Mutating a nanobody against a thioredoxin-like protein

Our target was a thioredoxin-like protein from the Chryseobacterium group, or possibly one domain of it: MKTKITTSILLLFFTFSFSQQKYDDWEIAKKESQISNKKILIILTGSEWCKPCVKMEKNVIENTEFISYANLNLIILEINLKRHMDYDTKLVKDYVYFRDKYQANSLPSLILVNSEGKEISKISTGLNSLEKIMKELIKYK

Our starting nanobody, numbered sequentially along its chain, was: QVQLVETGGGLVQPGGSLRLSCTASGFTFSDYDMTWYRQAPGKQRELVAVINYGDGSSNYTDSVRGRFTISRDNTKNMVYLQMNSLKPEDTAVYYCNVLVNFSWGQGTQVTVSS

In silico complex, binder last:
């Protein structure tokens, strides 16, 4: 009686959840940038209350192409202003500091900087376009 | 350049009412939540009310909930604060703001005194 050896190929479908490391403290982001030799992308946003910020979150920040690129090449510093904030919080002070330093007077704003905080590039318009943002970021890889 | 001009403050007795107005310019008003803050003498500025850009939903600090109503008119670029059942502890300078700009205007004084 011939024993049939049936090789069952178990196809394991692994769903990988892409996650993005985000920092909210400049000194931590700077340290990580220096250790990894990655540029810092500063994101000034208000994802709960700012309509163009909501659009950028959906179309760009949550996009897997952006997440993959950022995880490999960038340190993300996100200053995300909350809907219900006190005036004298660290978050508001950090926002005002980066707004004034980089003249980023609209939300949202993206500012690409080196580990010392020197501006490399700034994107303040068209921030709902993944193509526009990725084209600019890749230029400075 | 963002400009926010507050009006409608004044002197009122306890239990009275006032309606504050804020005229906004220099940004796309309908894209952002709008807020009212207040600052009493010797105190930090505090959030009073917020109104959503989209569905017009609102939220309030606990001390004013049920007494104050924030509203907006996107066709006129205006935000309002209806203040009812005023108490002496509501005495403050009131400011409107959009969180993209923390350059405060002159505000409008509300004084609740017998």
């Amino acid at each position: 009686m011939k024993t049939k050896i049936t090789t069952s190929i178990l196809l394991l479908f692994f769903t990988f959840s892409f996650s993005q490391q985000k920092y909210d403290d400049w000194e931590i982001a700077k340290k990580e940038s220096q250790i990894s030799n990655k540029k810092i992308l500063i994101i000034l946003t208000g994802s709960e209350w700012c309509k163009p910020c909501v659009k950028m979150e959906k179309n760009v920040i949550e996009n897997t192409e952006f997440i993959s690129y950022a995880n490999l090449n960038l340190i993300i510093l996100e200053i995300n202003l909350k809907r219900h904030m006190d005036y004298d919080t660290k978050l508001v002070k950090d926002y005002v500091y980066f707004r004034d330093k980089y003249q980023a007077n609209s939300l949202p704003s993206l500012i690409l900087v080196n580990s010392e905080g020197k501006e490399i590039s700034k994107i303040s318009t068209g921030l709902n376009s993944l193509e526009k943002i990725m084209k600019e970021l890749i230029k400075y890889k | 350049q963002v400009q926010l001009v507050e009006t409608g403050g004044g002197l009122v007795q306890p239990g009275g009412s006032l309606r504050l107005s804020c005229t906004a310019s220099g940004f796309t008003f309908s894209d952002y939540d709008m807020t009212w803050y207040r600052q009493a003498p010797g105190k930090q500025r505090e959030l009073v009310a917020v109104i959503n850009y989209g569905d017009g939903s609102s939220n309030y600090t606990d001390s004013v909930r049920g007494r104050f109503t924030i509203s907006r008119d996107n066709t006129k670029n205006m935000v309002y604060l209806q203040m009812n059942s005023l108490k002496p502890e509501d005495t403050a300078v009131y400011y409107c703001n959009v969180l993209v700009n923390f350059s405060w205007g002159q505000g409008t004084q509300v004084t609740v005194s017998s």

Nothing here was measured; the structures and binding effects were all computational predictions.

1. We begin with D33S, in the binder's CDR1. In this design, predicted recognition of the target was poorer. The mutation removed a negative charge, but neither version had a reliable pose, so no contact could explain the decline. The starting sequence remained the template, meaning the best design so far and the basis for the next.

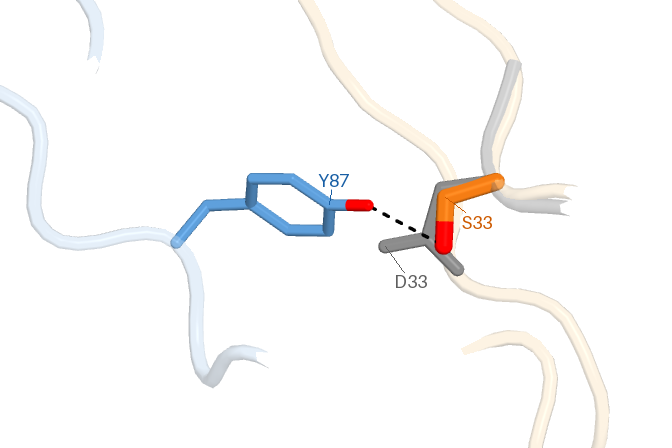
Binder mutation D33S and target Y87, with the old binder laid onto the new pose; in the close-ups, old side chains are gray, new ones orange and target residues blue. Only one of the repeated predictions is pictured each time, with dashes for its possible hydrogen bonds; only those that persist from model to model count as bonds in the text.

2. Next came S58Q in CDR2 and L99P in CDR3. With both included, the binder was predicted to outbind the template by a wide margin. A well-defined pose emerged, with P99 against target W49 and R83, while Q58 made no consistent contact. Proline's rigid ring may have shaped the loop, although this design alone could not separate the two mutations. Both entered the template.

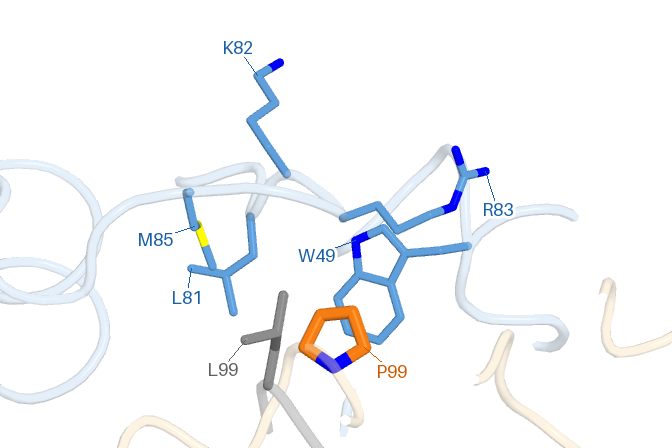
Binder mutation L99P, with target W49, L81, K82, R83 and M85.

3. For Y53V in CDR2 with N97I in CDR3, the affinity prediction was a steep decline from the template. Y53 had rested against target W49, K51 and V54, and N97 had hydrogen-bonded to target Y87. With an aromatic ring and a polar amide both gone, the binder could no longer be placed reliably. Either loss might have been responsible, and neither mutation was kept.

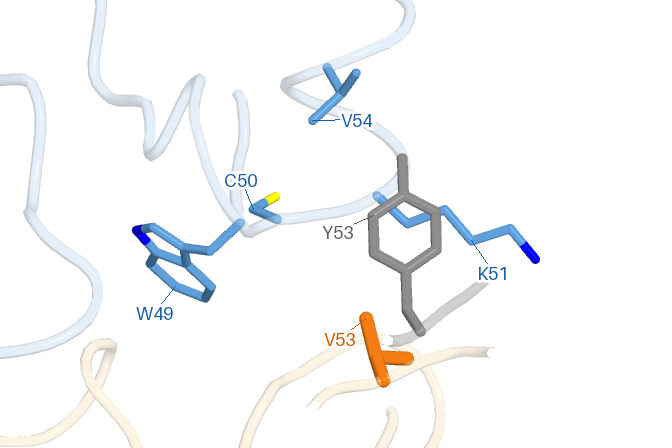
Binder mutation Y53V, with target W49, C50, K51 and V54.

4. Think of S103L, at the end of CDR3, as a predicted downgrade to binding. Serine had only grazed target Y87, and leucine found no lasting partner. The larger, greasy side chain apparently gained nothing, though such sparse contacts did little to explain the loss. The template kept S103.

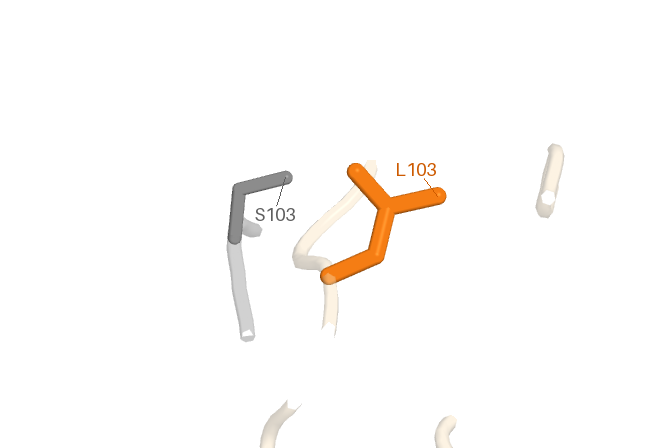
Binder mutation S103L, with the old binder laid onto the new pose and no target residue near enough to draw.

5. In the design pairing Y32R in CDR1 with P99M in CDR3, modelled recognition was far poorer. Y32 had lain against target W49 and C50, and P99 against W49 and R83; afterwards, no dependable pose remained. Swapping two rings for flexible chains may have loosened the fit around that tryptophan, but the blame could not be divided. Both mutations were dropped.

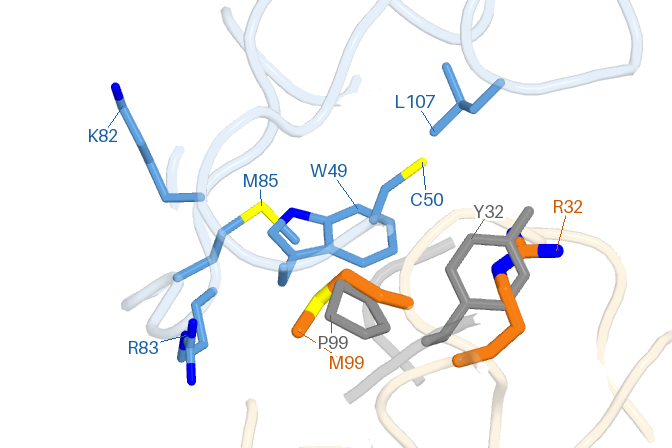
Binder mutations Y32R and P99M, with target residues including W49, C50, R83 and L107.

6. With V100F in CDR3, the binder was expected to far outbind the template. Valine had touched target W49 and L107, and phenylalanine kept those same partners. Presumably its broad aromatic ring covered this hydrophobic patch more fully than the short valine could. F100 joined Q58 and P99 in the template.

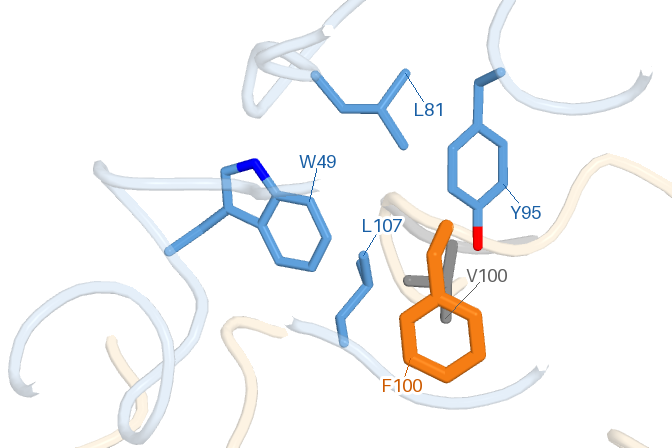
Binder mutation V100F, with target W49, L81, Y95 and L107.

7. Back in CDR2, the computed verdict on Y53Q was a large fall in affinity from the template. Tyrosine had leaned on target W49 and K51, whereas the glutamine design had no convincing pose. Glutamine can form hydrogen bonds but, like the earlier valine, lacks a ring, which suggested that the flat aromatic surface mattered. Y53 stayed.

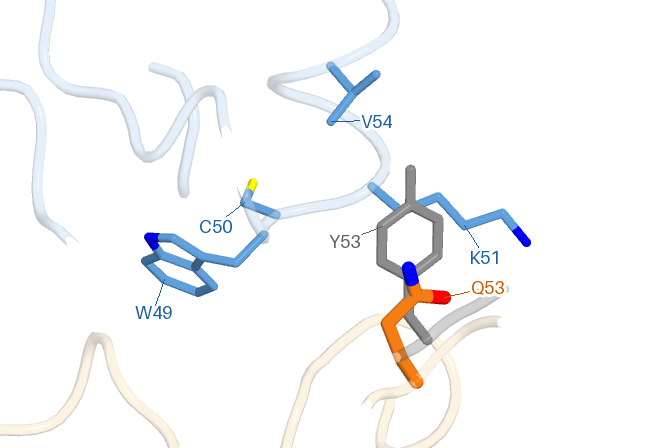
Binder mutation Y53Q, with target W49, C50, K51 and V54.

8. Think of T35D, in CDR1, as roughly neutral for predicted binding. Threonine had just brushed target R83, and aspartate formed a salt bridge with it. Elsewhere, however, binder D31 and Y37 lost their packing against target K51 and H84, respectively, and binder N97 lost its hydrogen bond to target Y87. The gain and the losses seemingly cancelled, and the template kept T35.

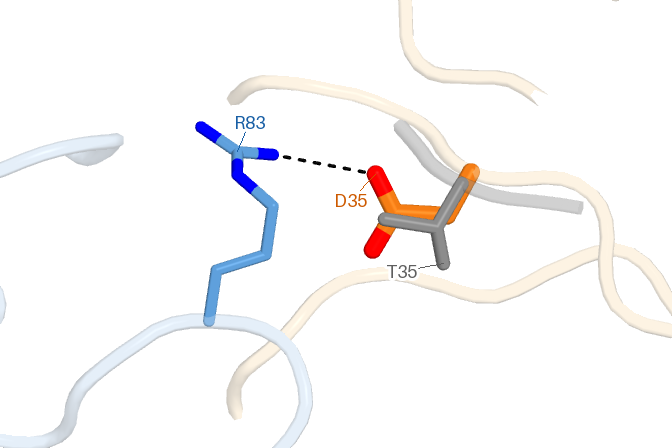
Binder mutation T35D, with target R83.

9. In the D31S design, also a CDR1 change, predicted recognition was much poorer. D31 had nestled against target K51 and P52 and shared a backbone-to-backbone hydrogen bond with K51. With serine, the pose became uncertain. Serine could in principle make that same bond, so aspartate's shape, or its negative charge near the lysine, probably contributed. D31 was retained.

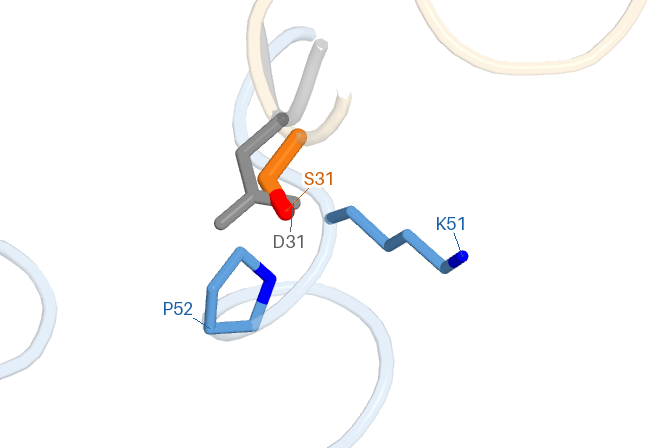
Binder mutation D31S, with target K51 and P52.

10. With P99T and F102S together in CDR3, the binder was predicted to fall far short of the template. P99 had contacted target W49 and R83, while F102 had sat among target L81, Y87, V92, Y95 and V96. The new design had no trustworthy pose. Small hydroxyl-bearing residues plausibly suited these packing roles poorly, but their separate effects were unresolved. Neither was carried forward.

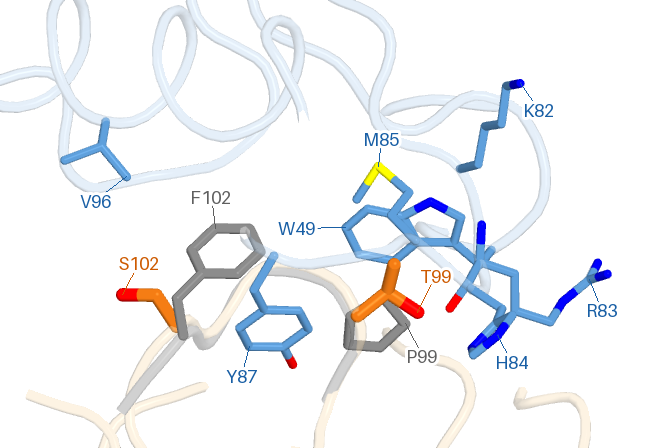
Binder mutations P99T and F102S laid onto the earlier design's pose, with target residues including W49, R83, Y87 and V96.

11. For F102N alone, the affinity prediction was a decline from the template. Of phenylalanine's hydrophobic partners, asparagine kept only target V96, adding a hydrogen bond to target R99. Binder Y37 left target H84 to hydrogen-bond with the backbone of target M85, and the binder's P99 backbone bonded to target Y87. These polar gains apparently could not replace the ring's packing, and F102 stayed.

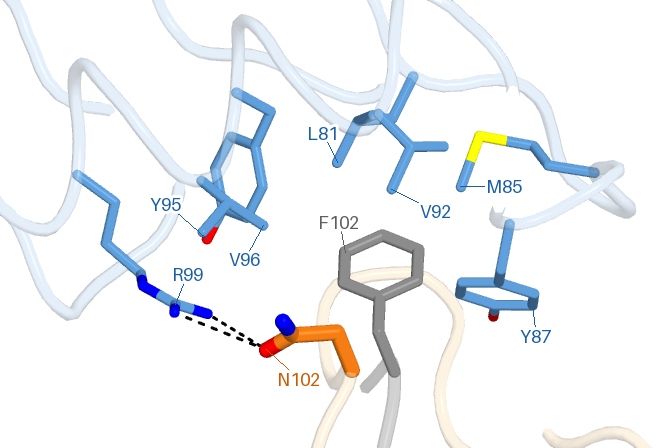
Binder mutation F102N, with target residues including L81, Y87, V92, Y95, V96 and R99.

12. Think of N101G, next door in CDR3, as a major downgrade to modelled binding. The N101 backbone had hydrogen-bonded to target Y87; glycine merely skimmed target Y95 and R99. The pose moved: binder Y32 traded target W49 for P52, and binder Y37 lost target H84, while binder L47 and N59 reached target Y87 and H84, respectively. Glycine may have made the loop too flexible. The template was unchanged.

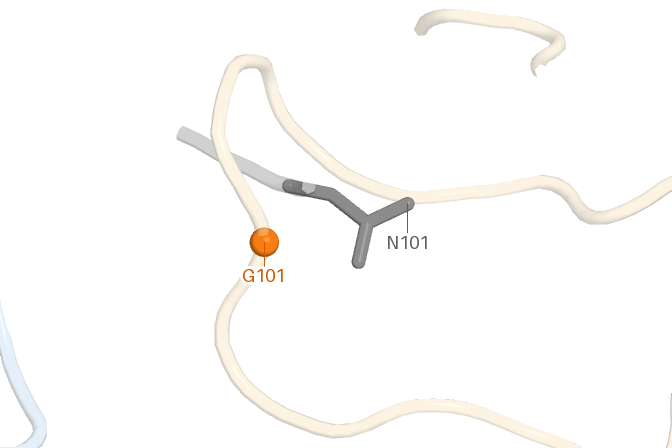
Binder mutation N101G, with no target residue near enough to draw.

13. In the design combining P99L and F102N, computed recognition was far poorer. The binder shifted, and its residue 99 left target W49 and R83 for L81, Y87, Y95 and R99. N102 abandoned the hydrophobic patch for target R99, Q103 and N105. Binder D31 gained a salt bridge with target K51, but CDR1 lost its backbone hydrogen bonds to K51 and W49. Together, the CDR3 mutations seemed to unsettle another loop as well, and neither was kept.

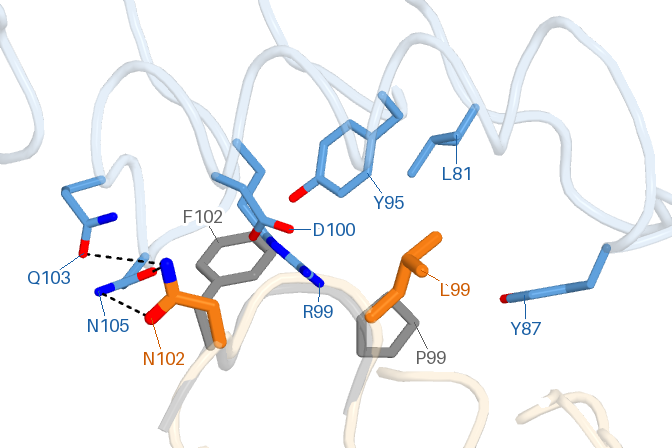
Binder mutations P99L and F102N, with the old binder laid onto the new pose and target residues including L81, Y87, Y95, R99, Q103 and N105.

14. With only P99L, restoring the original leucine, the binder was expected to underperform the template badly. Leucine still touched target W49 and R83. However, binder Y37 moved from target H84 to Y87, binder V50 lost target R83, and binder Y32 gained a hydrogen bond to the backbone of target L107. This isolated proline's importance, which probably lay in its compact shape and constrained backbone. P99 remained.

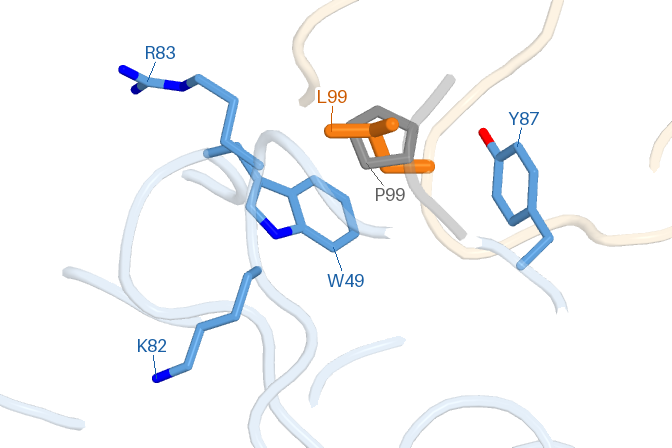
Binder mutation P99L, with target W49, K82, R83 and Y87.

15. For V50D, in CDR2, the affinity prediction was an improvement over the template. Aspartate kept valine's contact with target R83 and added packing and a hydrogen bond with target H84. Binder T35 also settled against that histidine, while binder Y37 stopped packing there but kept its hydrogen bond. A carboxylate plausibly suited this polar, basic patch better than valine, and D50 entered the template.

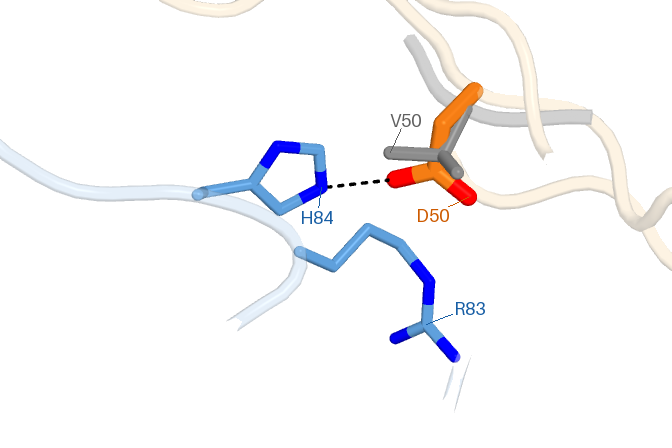
Binder mutation V50D, with target R83 and H84.

That made design 15 the best overall. It carried V50D, S58Q, L99P and V100F, had a confidently modelled interface, and was predicted to bind far better than the starting nanobody.

Its sequence was: QVQLVETGGGLVQPGGSLRLSCTASGFTFSDYDMTWYRQAPGKQRELVADINYGDGSQNYTDSVRGRFTISRDNTKNMVYLQMNSLKPEDTAVYYCNVPFNFSWGQGTQVTVSS

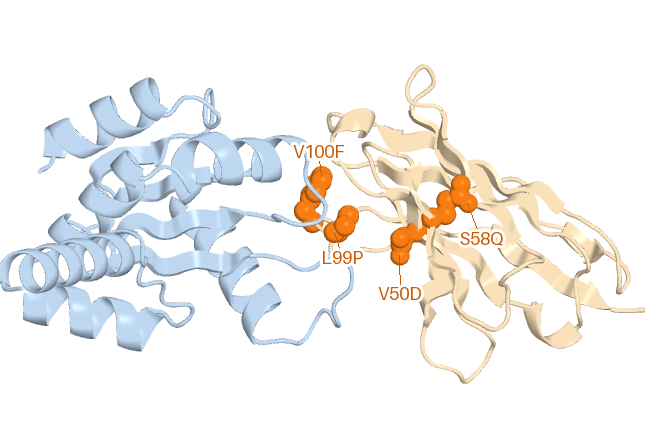
The whole final complex, with the target pale blue, the binder pale orange and side chains that differ from the start as orange spheres.

So what did this target want? The predictions favored rings around target W49: a rigid proline at binder position 99, phenylalanine at 100 and tyrosine at 53, with Y32 alongside, though it was never mutated alone. They also favored binder F102 on the hydrophobic patch formed by target L81, Y87, V92, Y95 and V96. Near the target's basic residues they favored aspartates: binder D31 beside K51, binder D33 in a salt bridge with R83, and binder D50 hydrogen-bonded to H84. Binder N97 and the N101 backbone supplied hydrogen bonds to target Y87.

The predictions argued against swapping those aromatic rings for smaller polar groups, and against serine at binder position 31 or 33, leucine at 99 or 103, and glycine at 101. New polar contacts were no guarantee of better predicted binding when established ones were given up in exchange.